Interviewer: The target is D,D-heptose 1,7-bisphosphate phosphatase from Bacillota.

Target sequence: MKVAFLDRDGTINLDYPDEKWKLIREPKMLEGSIEGMKFLLSKGYQIIILTNQYIIGDGIISIEQYYEFTNKLLECLKSNEIEILDIFFCPHSKSKNCDCCKPKTGMMKKVLEKYPEINLEKSFFLW

Starting minibinder: QYRGTFYVSKEAAKYIEDVKKYLPEFKEYPVGKEGDWYYVKIDPKKRKVFWKFLIYFLLYYFFQ

Designer: Every structure and binding outcome here comes from computation, not experiment.

Interviewer: The first trial puts lysine in place of the binder's Arg3, which pairs with target Asp15, and phenylalanine in place of Tyr7, which lies against target Phe125 and Trp127.

Designer: Predicted affinity falls. Phe7 keeps those contacts and Lys3 adds target Asp7 and Asp9, but binder Arg47 loses its salt bridge to Asp7. Neither replacement can be singled out.

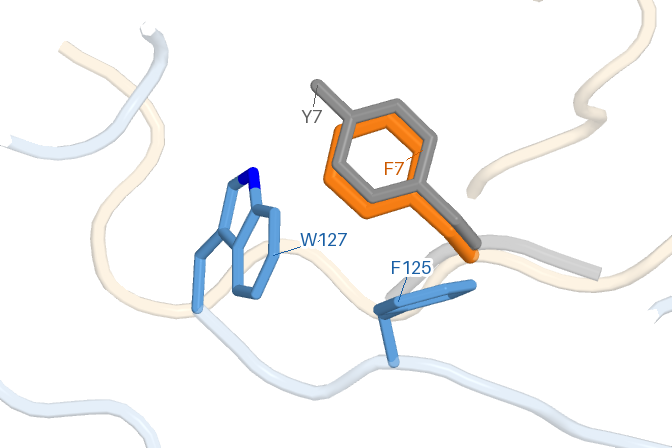
Phenylalanine in place of Tyr7 near Phe125 and Trp127, with old side chain gray, new orange and target residues blue. Here and below, any dashes link polar atoms that lie close in one sampled model; some don't hold up in repeat predictions, and the text doesn't count them.

Interviewer: What about arginine in place of Tyr7, with isoleucine in place of Leu58, which touches target Phe39, Leu40 and Tyr45?

Designer: The calculation strongly disfavors them, finding no reliable binding arrangement. Charge may suit that aromatic patch poorly, or isoleucine's branching may disturb the helix.

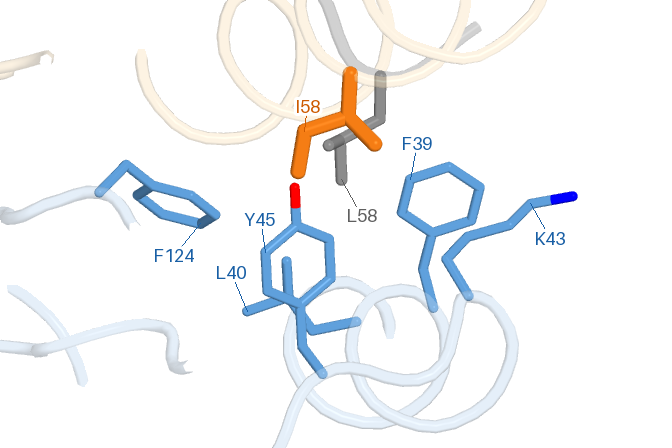
Isoleucine in place of Leu58, with target Phe39, Leu40 and Tyr45.

Interviewer: Aspartate in place of Lys48, which pairs with target Glu31, and valine in place of Ile55, which rests on target Phe39?

Designer: They are predicted to be harmless, though without gain. Val55 still reaches Phe39, and the lost salt bridge seems dispensable.

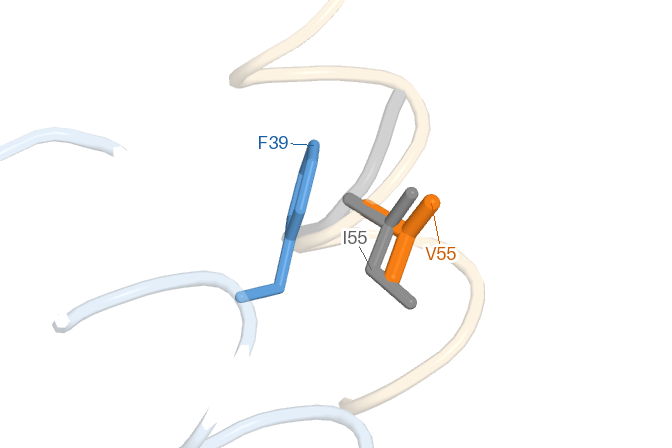
Valine in place of Ile55, beside target Phe39.

Interviewer: Next come phenylalanine in place of Tyr2 and valine in place of Arg47. Tyr2 hydrogen-bonds to target Asn52 and touches Lys102, Pro103 and Trp127; Arg47 engages target Asp7, Gly10 and Thr11.

Designer: Predicted affinity holds steady. Phe2 keeps the packing and Val47 meets target Thr11 and Leu30, so the lost polar bonds appear optional.

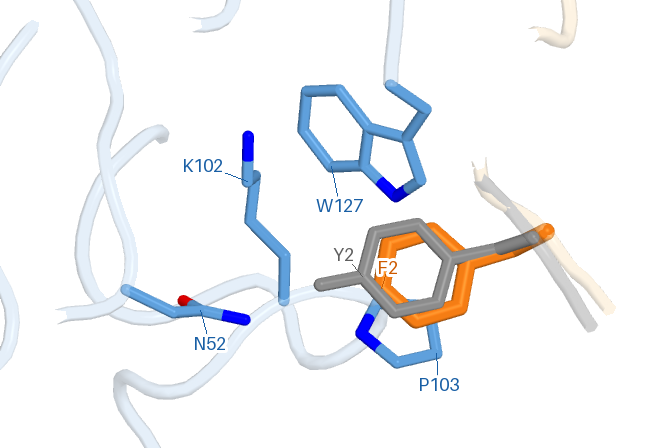
Phenylalanine in place of Tyr2, with target Asn52, Lys102, Pro103 and Trp127.

Interviewer: And phenylalanine in place of Arg3, Asp15's partner, with leucine in place of Thr5, whose backbone bonds to target Trp127?

Designer: The modelled interface deteriorates sharply, leaving no trustworthy complex. Removing a positive charge beside the target's aspartates is one plausible cause.

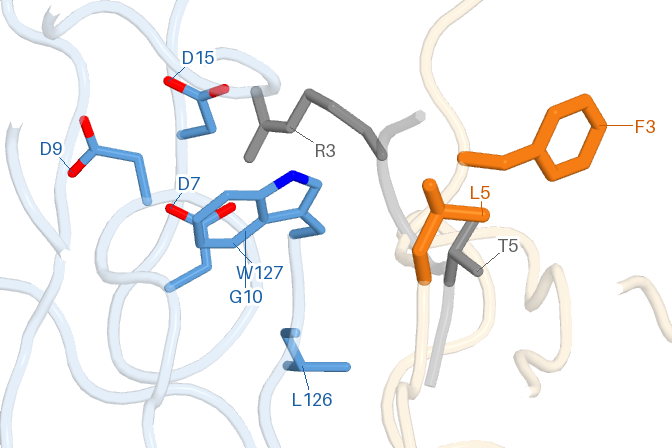
Phenylalanine in place of Arg3 and leucine in place of Thr5, near target Asp15 and Trp127.

Interviewer: Methionine in place of Ala12, which has no stable contact, and leucine in place of Phe50, which touches target Thr11 and Leu126?

Designer: Predicted affinity rises, and this becomes the parent. Met12 reaches target Lys122, while Leu50 keeps only Leu126. Binder Gly4 gains a backbone bond to Trp127 and Trp51 meets Leu126, perhaps reflecting a closer fit, although Arg47 loses polar contacts.

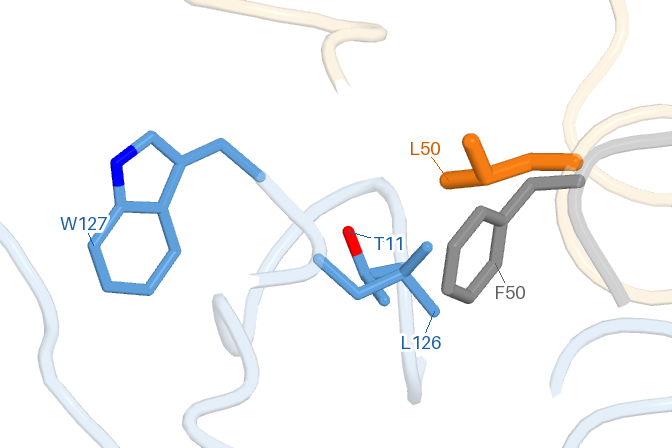
Leucine in place of Phe50, with target Thr11 and Leu126.

Interviewer: Tyrosine in place of Arg3, now engaging target Asp7, Asp9 and Asp15, and histidine in place of Glu11, near the like-charged target Glu121?

Designer: That is predicted to be very harmful. His11 lies against Glu121, but Tyr3 makes only glancing contacts. Losing the salt bridges probably outweighs any relief from repulsion.

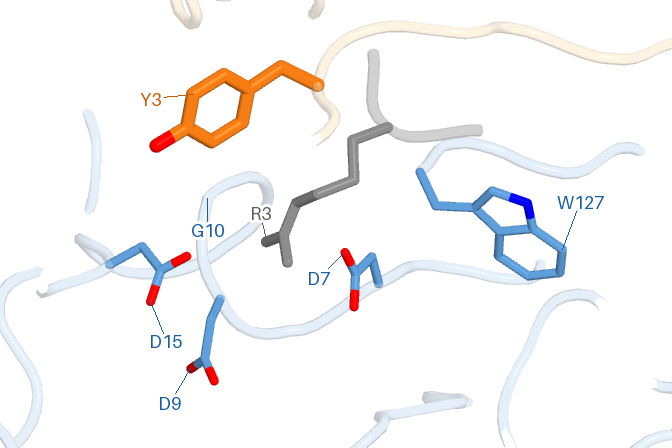
Tyrosine in place of Arg3, near target Asp7, Asp9 and Asp15.

Interviewer: Glutamine in place of Glu25, which has no lasting contact, and leucine in place of Trp37, which touches target Leu120 and Phe125?

Designer: The calculation is indifferent, so the parent stays. Leu37 retains only Phe125 and binder Met12 leaves Lys122, suggesting that the lost contacts matter little.

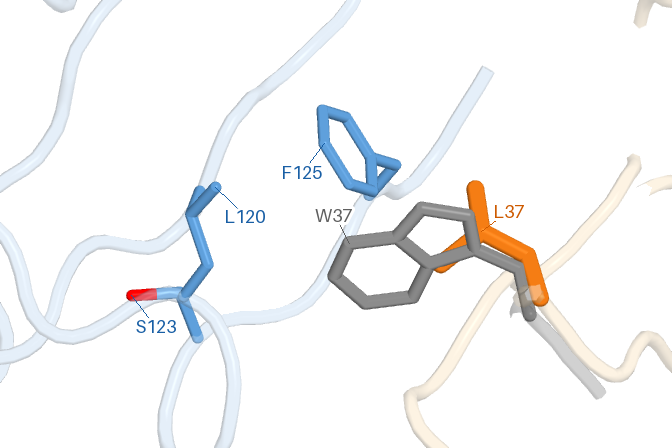
Leucine in place of Trp37, with target Leu120 and Phe125.

Interviewer: Phenylalanine in place of Tyr2, Asn52's partner, returns with aspartate in place of Ser9, which hydrogen-bonds to target Glu121's backbone.

Designer: Predicted affinity hardly moves. Both hydrogen bonds go and Asp9 of the binder sits near a like charge, but the packing survives, which apparently suffices.

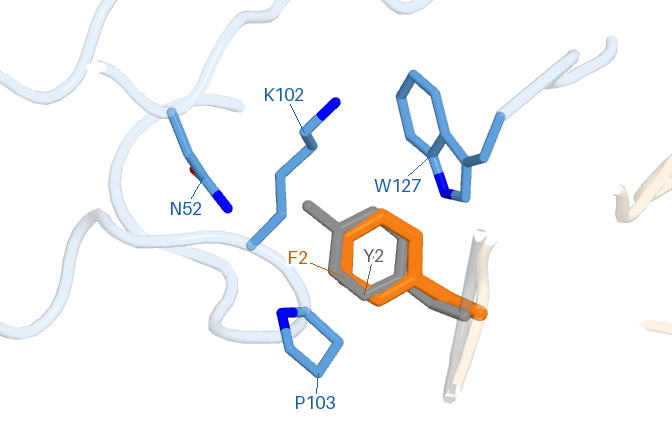
Phenylalanine in place of Tyr2, near target Asn52 and Trp127.

Interviewer: Serine in place of Thr5, backbone-paired with target Trp127, and alanine in place of Leu58, which touches target Phe39 and Tyr45?

Designer: Predicted affinity falls steeply. Ser5 keeps the pairing, but Ala58 loses Tyr45, and binder Trp51 loses target Leu40. Alanine probably leaves this hydrophobic surface underfilled.

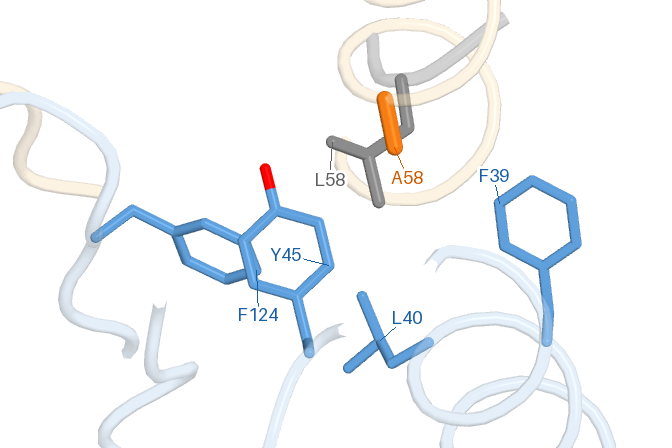
Alanine in place of Leu58, with target Phe39, Leu40 and Tyr45.

Interviewer: Phenylalanine in place of Tyr7, against target Phe125 and Trp127, now joins tryptophan in place of Phe62, against target Lys43 and Tyr45.

Designer: The modelled interface deteriorates. Phe7 keeps its contacts, while Trp62 only grazes the target and may be too bulky. Still, both trials with Phe7 are disfavored, so the missing hydroxyl could matter.

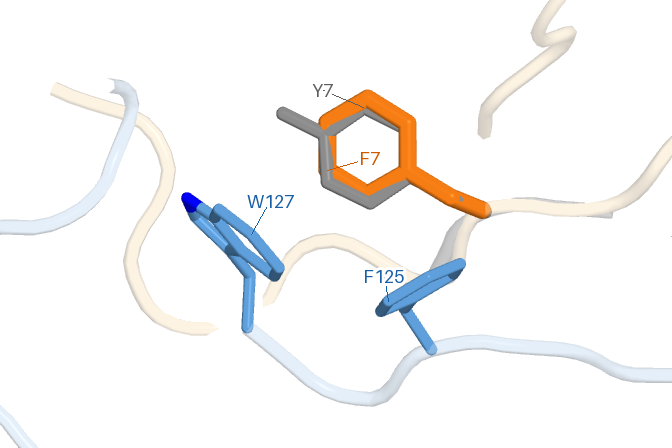
Phenylalanine in place of Tyr7, with target Phe125 and Trp127.

Interviewer: Leucine in place of Arg3, among the target's aspartates, and phenylalanine in place of Leu54, which touches target Leu40 and Phe124?

Designer: They are strongly disfavored by the calculation. Phe54 adds target Leu126, but Leu3 abandons the aspartates and binder Tyr2 loses most of its contacts. Again, the missing charge is a likely cause.

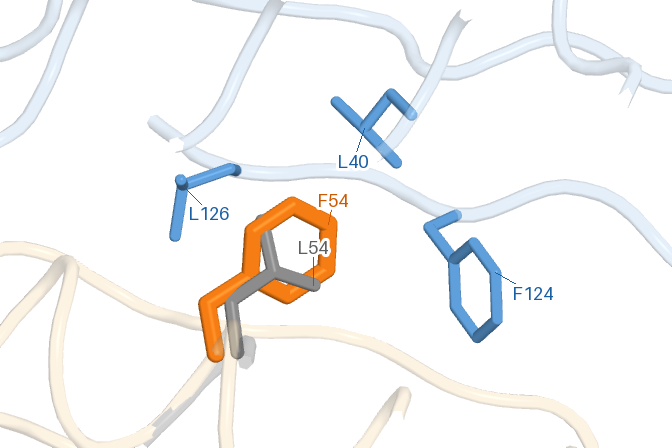
Phenylalanine in place of Leu54, with target Leu40, Phe124 and Leu126.

Interviewer: Lysine in place of Arg3, by those aspartates, and proline in place of Ser9, bonded to target Glu121?

Designer: The pair is predicted to be helpful and is carried forward. Lys3 keeps target Asp7 and Asp9 but releases Asp15; Pro9 touches Glu121 without a hydrogen bond. Proline may stiffen the loop, but the contacts don't explain the gain.

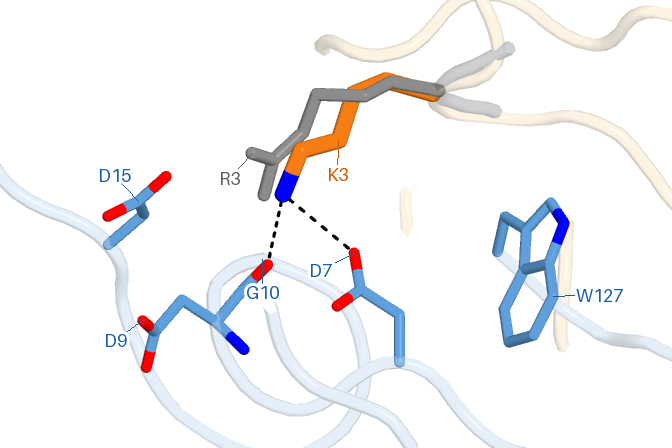
Lysine in place of Arg3, near target Asp7, Asp9 and Asp15.

Interviewer: Methionine in place of Trp37, on target Phe125, and asparagine in place of Trp51? Trp51 bonds to target Thr11's backbone and nestles among Leu6, Gly32, Ser33, Gly36, Met37, Leu40 and Leu126.

Designer: The modelled interface deteriorates severely, with no dependable placement. Since position 37 tolerates leucine, the likelier cause is small, polar asparagine leaving Trp51's pocket empty.

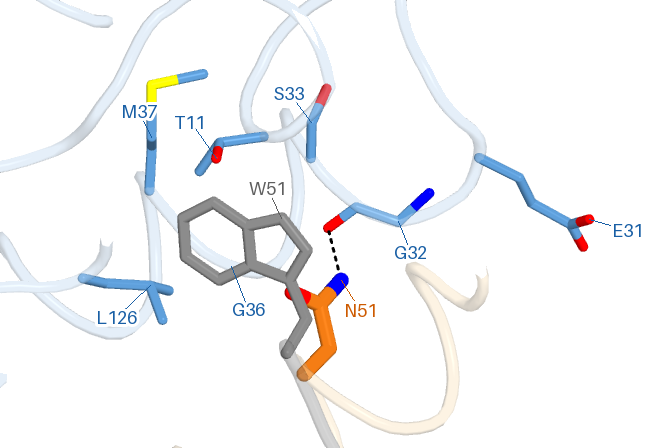
Asparagine in place of Trp51, with target Thr11, Gly36, Met37 and Leu126.

Interviewer: Lysine in place of Glu11, which skims target Glu121 and Lys122, and tyrosine in place of Leu54, against target Leu40, Phe124 and Leu126?

Designer: Predicted affinity falls a long way. Lys11 forms a salt bridge with Glu121, but Tyr54 keeps only Leu126 and neighboring contacts shift. A large ring with a hydroxyl may fit this greasy site badly.

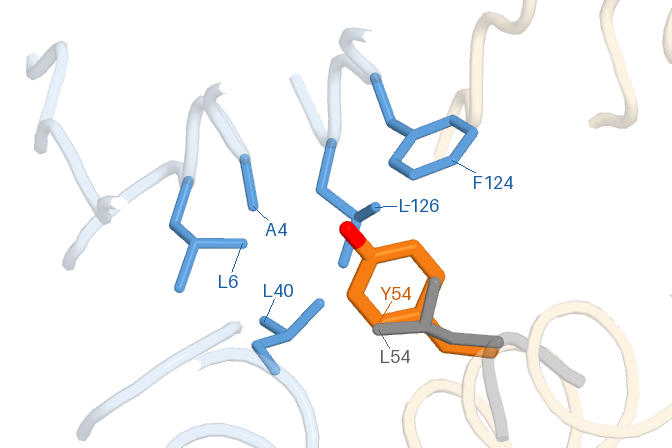
Tyrosine in place of Leu54, with target Leu40, Phe124 and Leu126.

Interviewer: Leucine in place of Phe6, which touches target Phe124 and Leu126, and leucine in place of Phe62, on target Lys43 and Tyr45?

Designer: The modelled interface improves, giving a new parent. Binder Leu6 keeps both partners, Leu62 keeps Lys43, and Leu58 gains Phe124. Smaller side chains may let the helix settle closer, though the credit can't be divided.

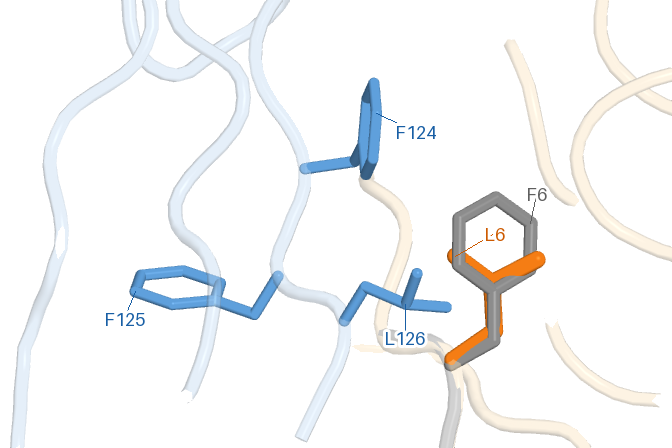
Leucine in place of Phe6, with target Phe124 and Leu126.

Interviewer: Serine in place of Thr5, paired with target Trp127, and arginine in place of Lys41, which has no steady contact?

Designer: They are predicted to be harmless, and the parent stays. Binder Tyr2 and Lys3 lose hydrogen bonds, but Ser5 keeps its backbone pairing. That tolerance points toward Ala58 as the earlier problem.

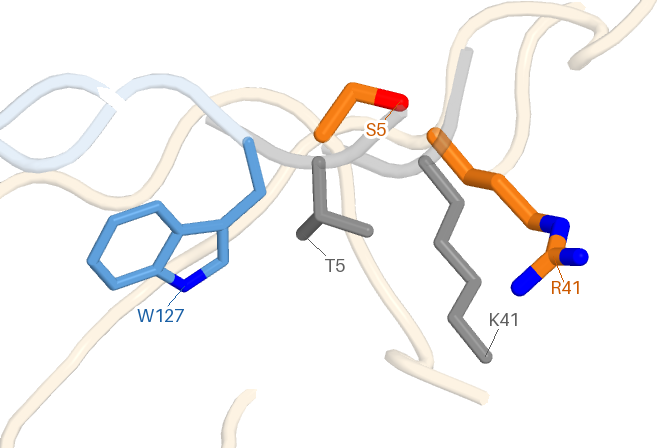
Serine in place of Thr5 and arginine in place of Lys41, with target Trp127.

Interviewer: Valine in place of Thr5, beside target Trp127, and glutamine in place of Trp51, in its pocket?

Designer: The calculation disfavors them heavily. Val5 keeps the backbone bond, but Gln51 merely brushes target Glu31, Gly32 and Ser33, and binder Tyr2 loses most contacts. The pocket seems to need the large ring.

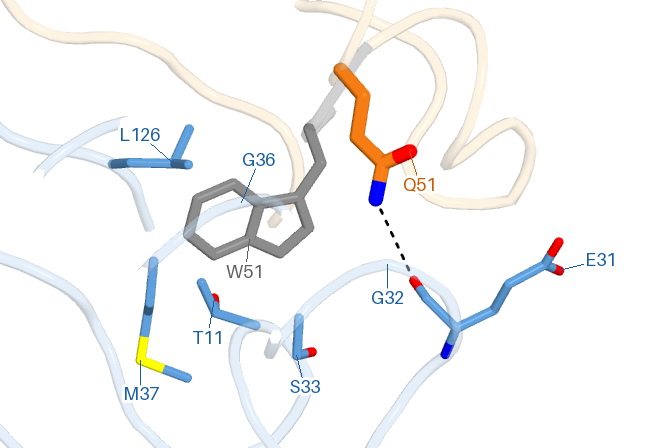
Glutamine in place of Trp51, with target Glu31, Gly32 and Ser33.

Interviewer: Which design is best overall?

Designer: The current parent, with a confidently modelled interface and predicted affinity far above the start. It carries Lys3, Leu6, Pro9, Met12, Leu50 and Leu62.

Final sequence: QYKGTLYVPKEMAKYIEDVKKYLPEFKEYPVGKEGDWYYVKIDPKKRKVLWKFLIYFLLYYLFQ

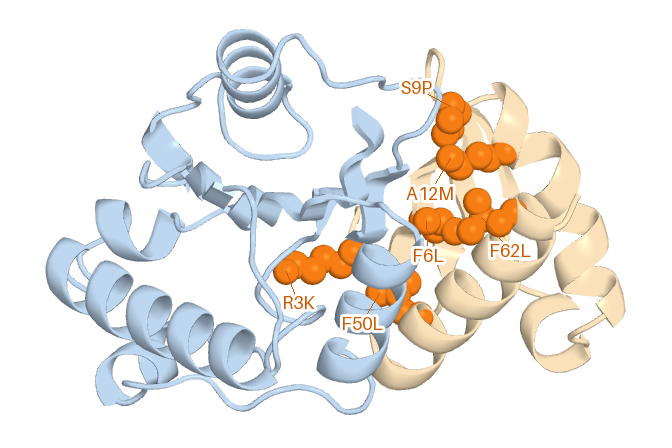
The final complex, target pale blue and binder pale orange, with changed side chains as orange spheres.

Interviewer: What does this target want from a binder?

Designer: The predictions favor a strand whose positions 4, 5 and 7 pair through their backbone with target Trp127 and Phe125, preferably with tyrosine at 7. Position 3 should offer lysine or arginine to the aspartates around target Asp7. On the helix, they favor Trp51 in the pocket by target Thr11 and Leu126, and leucines at 54 and 58 against target Phe39, Leu40, Tyr45 and Phe124. Leucine also suits 6, 50 and 62, while polar bonds from 2, 9, 47 and 48 look optional.

Because replacements come in pairs, individual blame is inferred, but the predictions argue against an uncharged position 3, small polar residues at 51, aromatic rings at 54, and alanine at 58.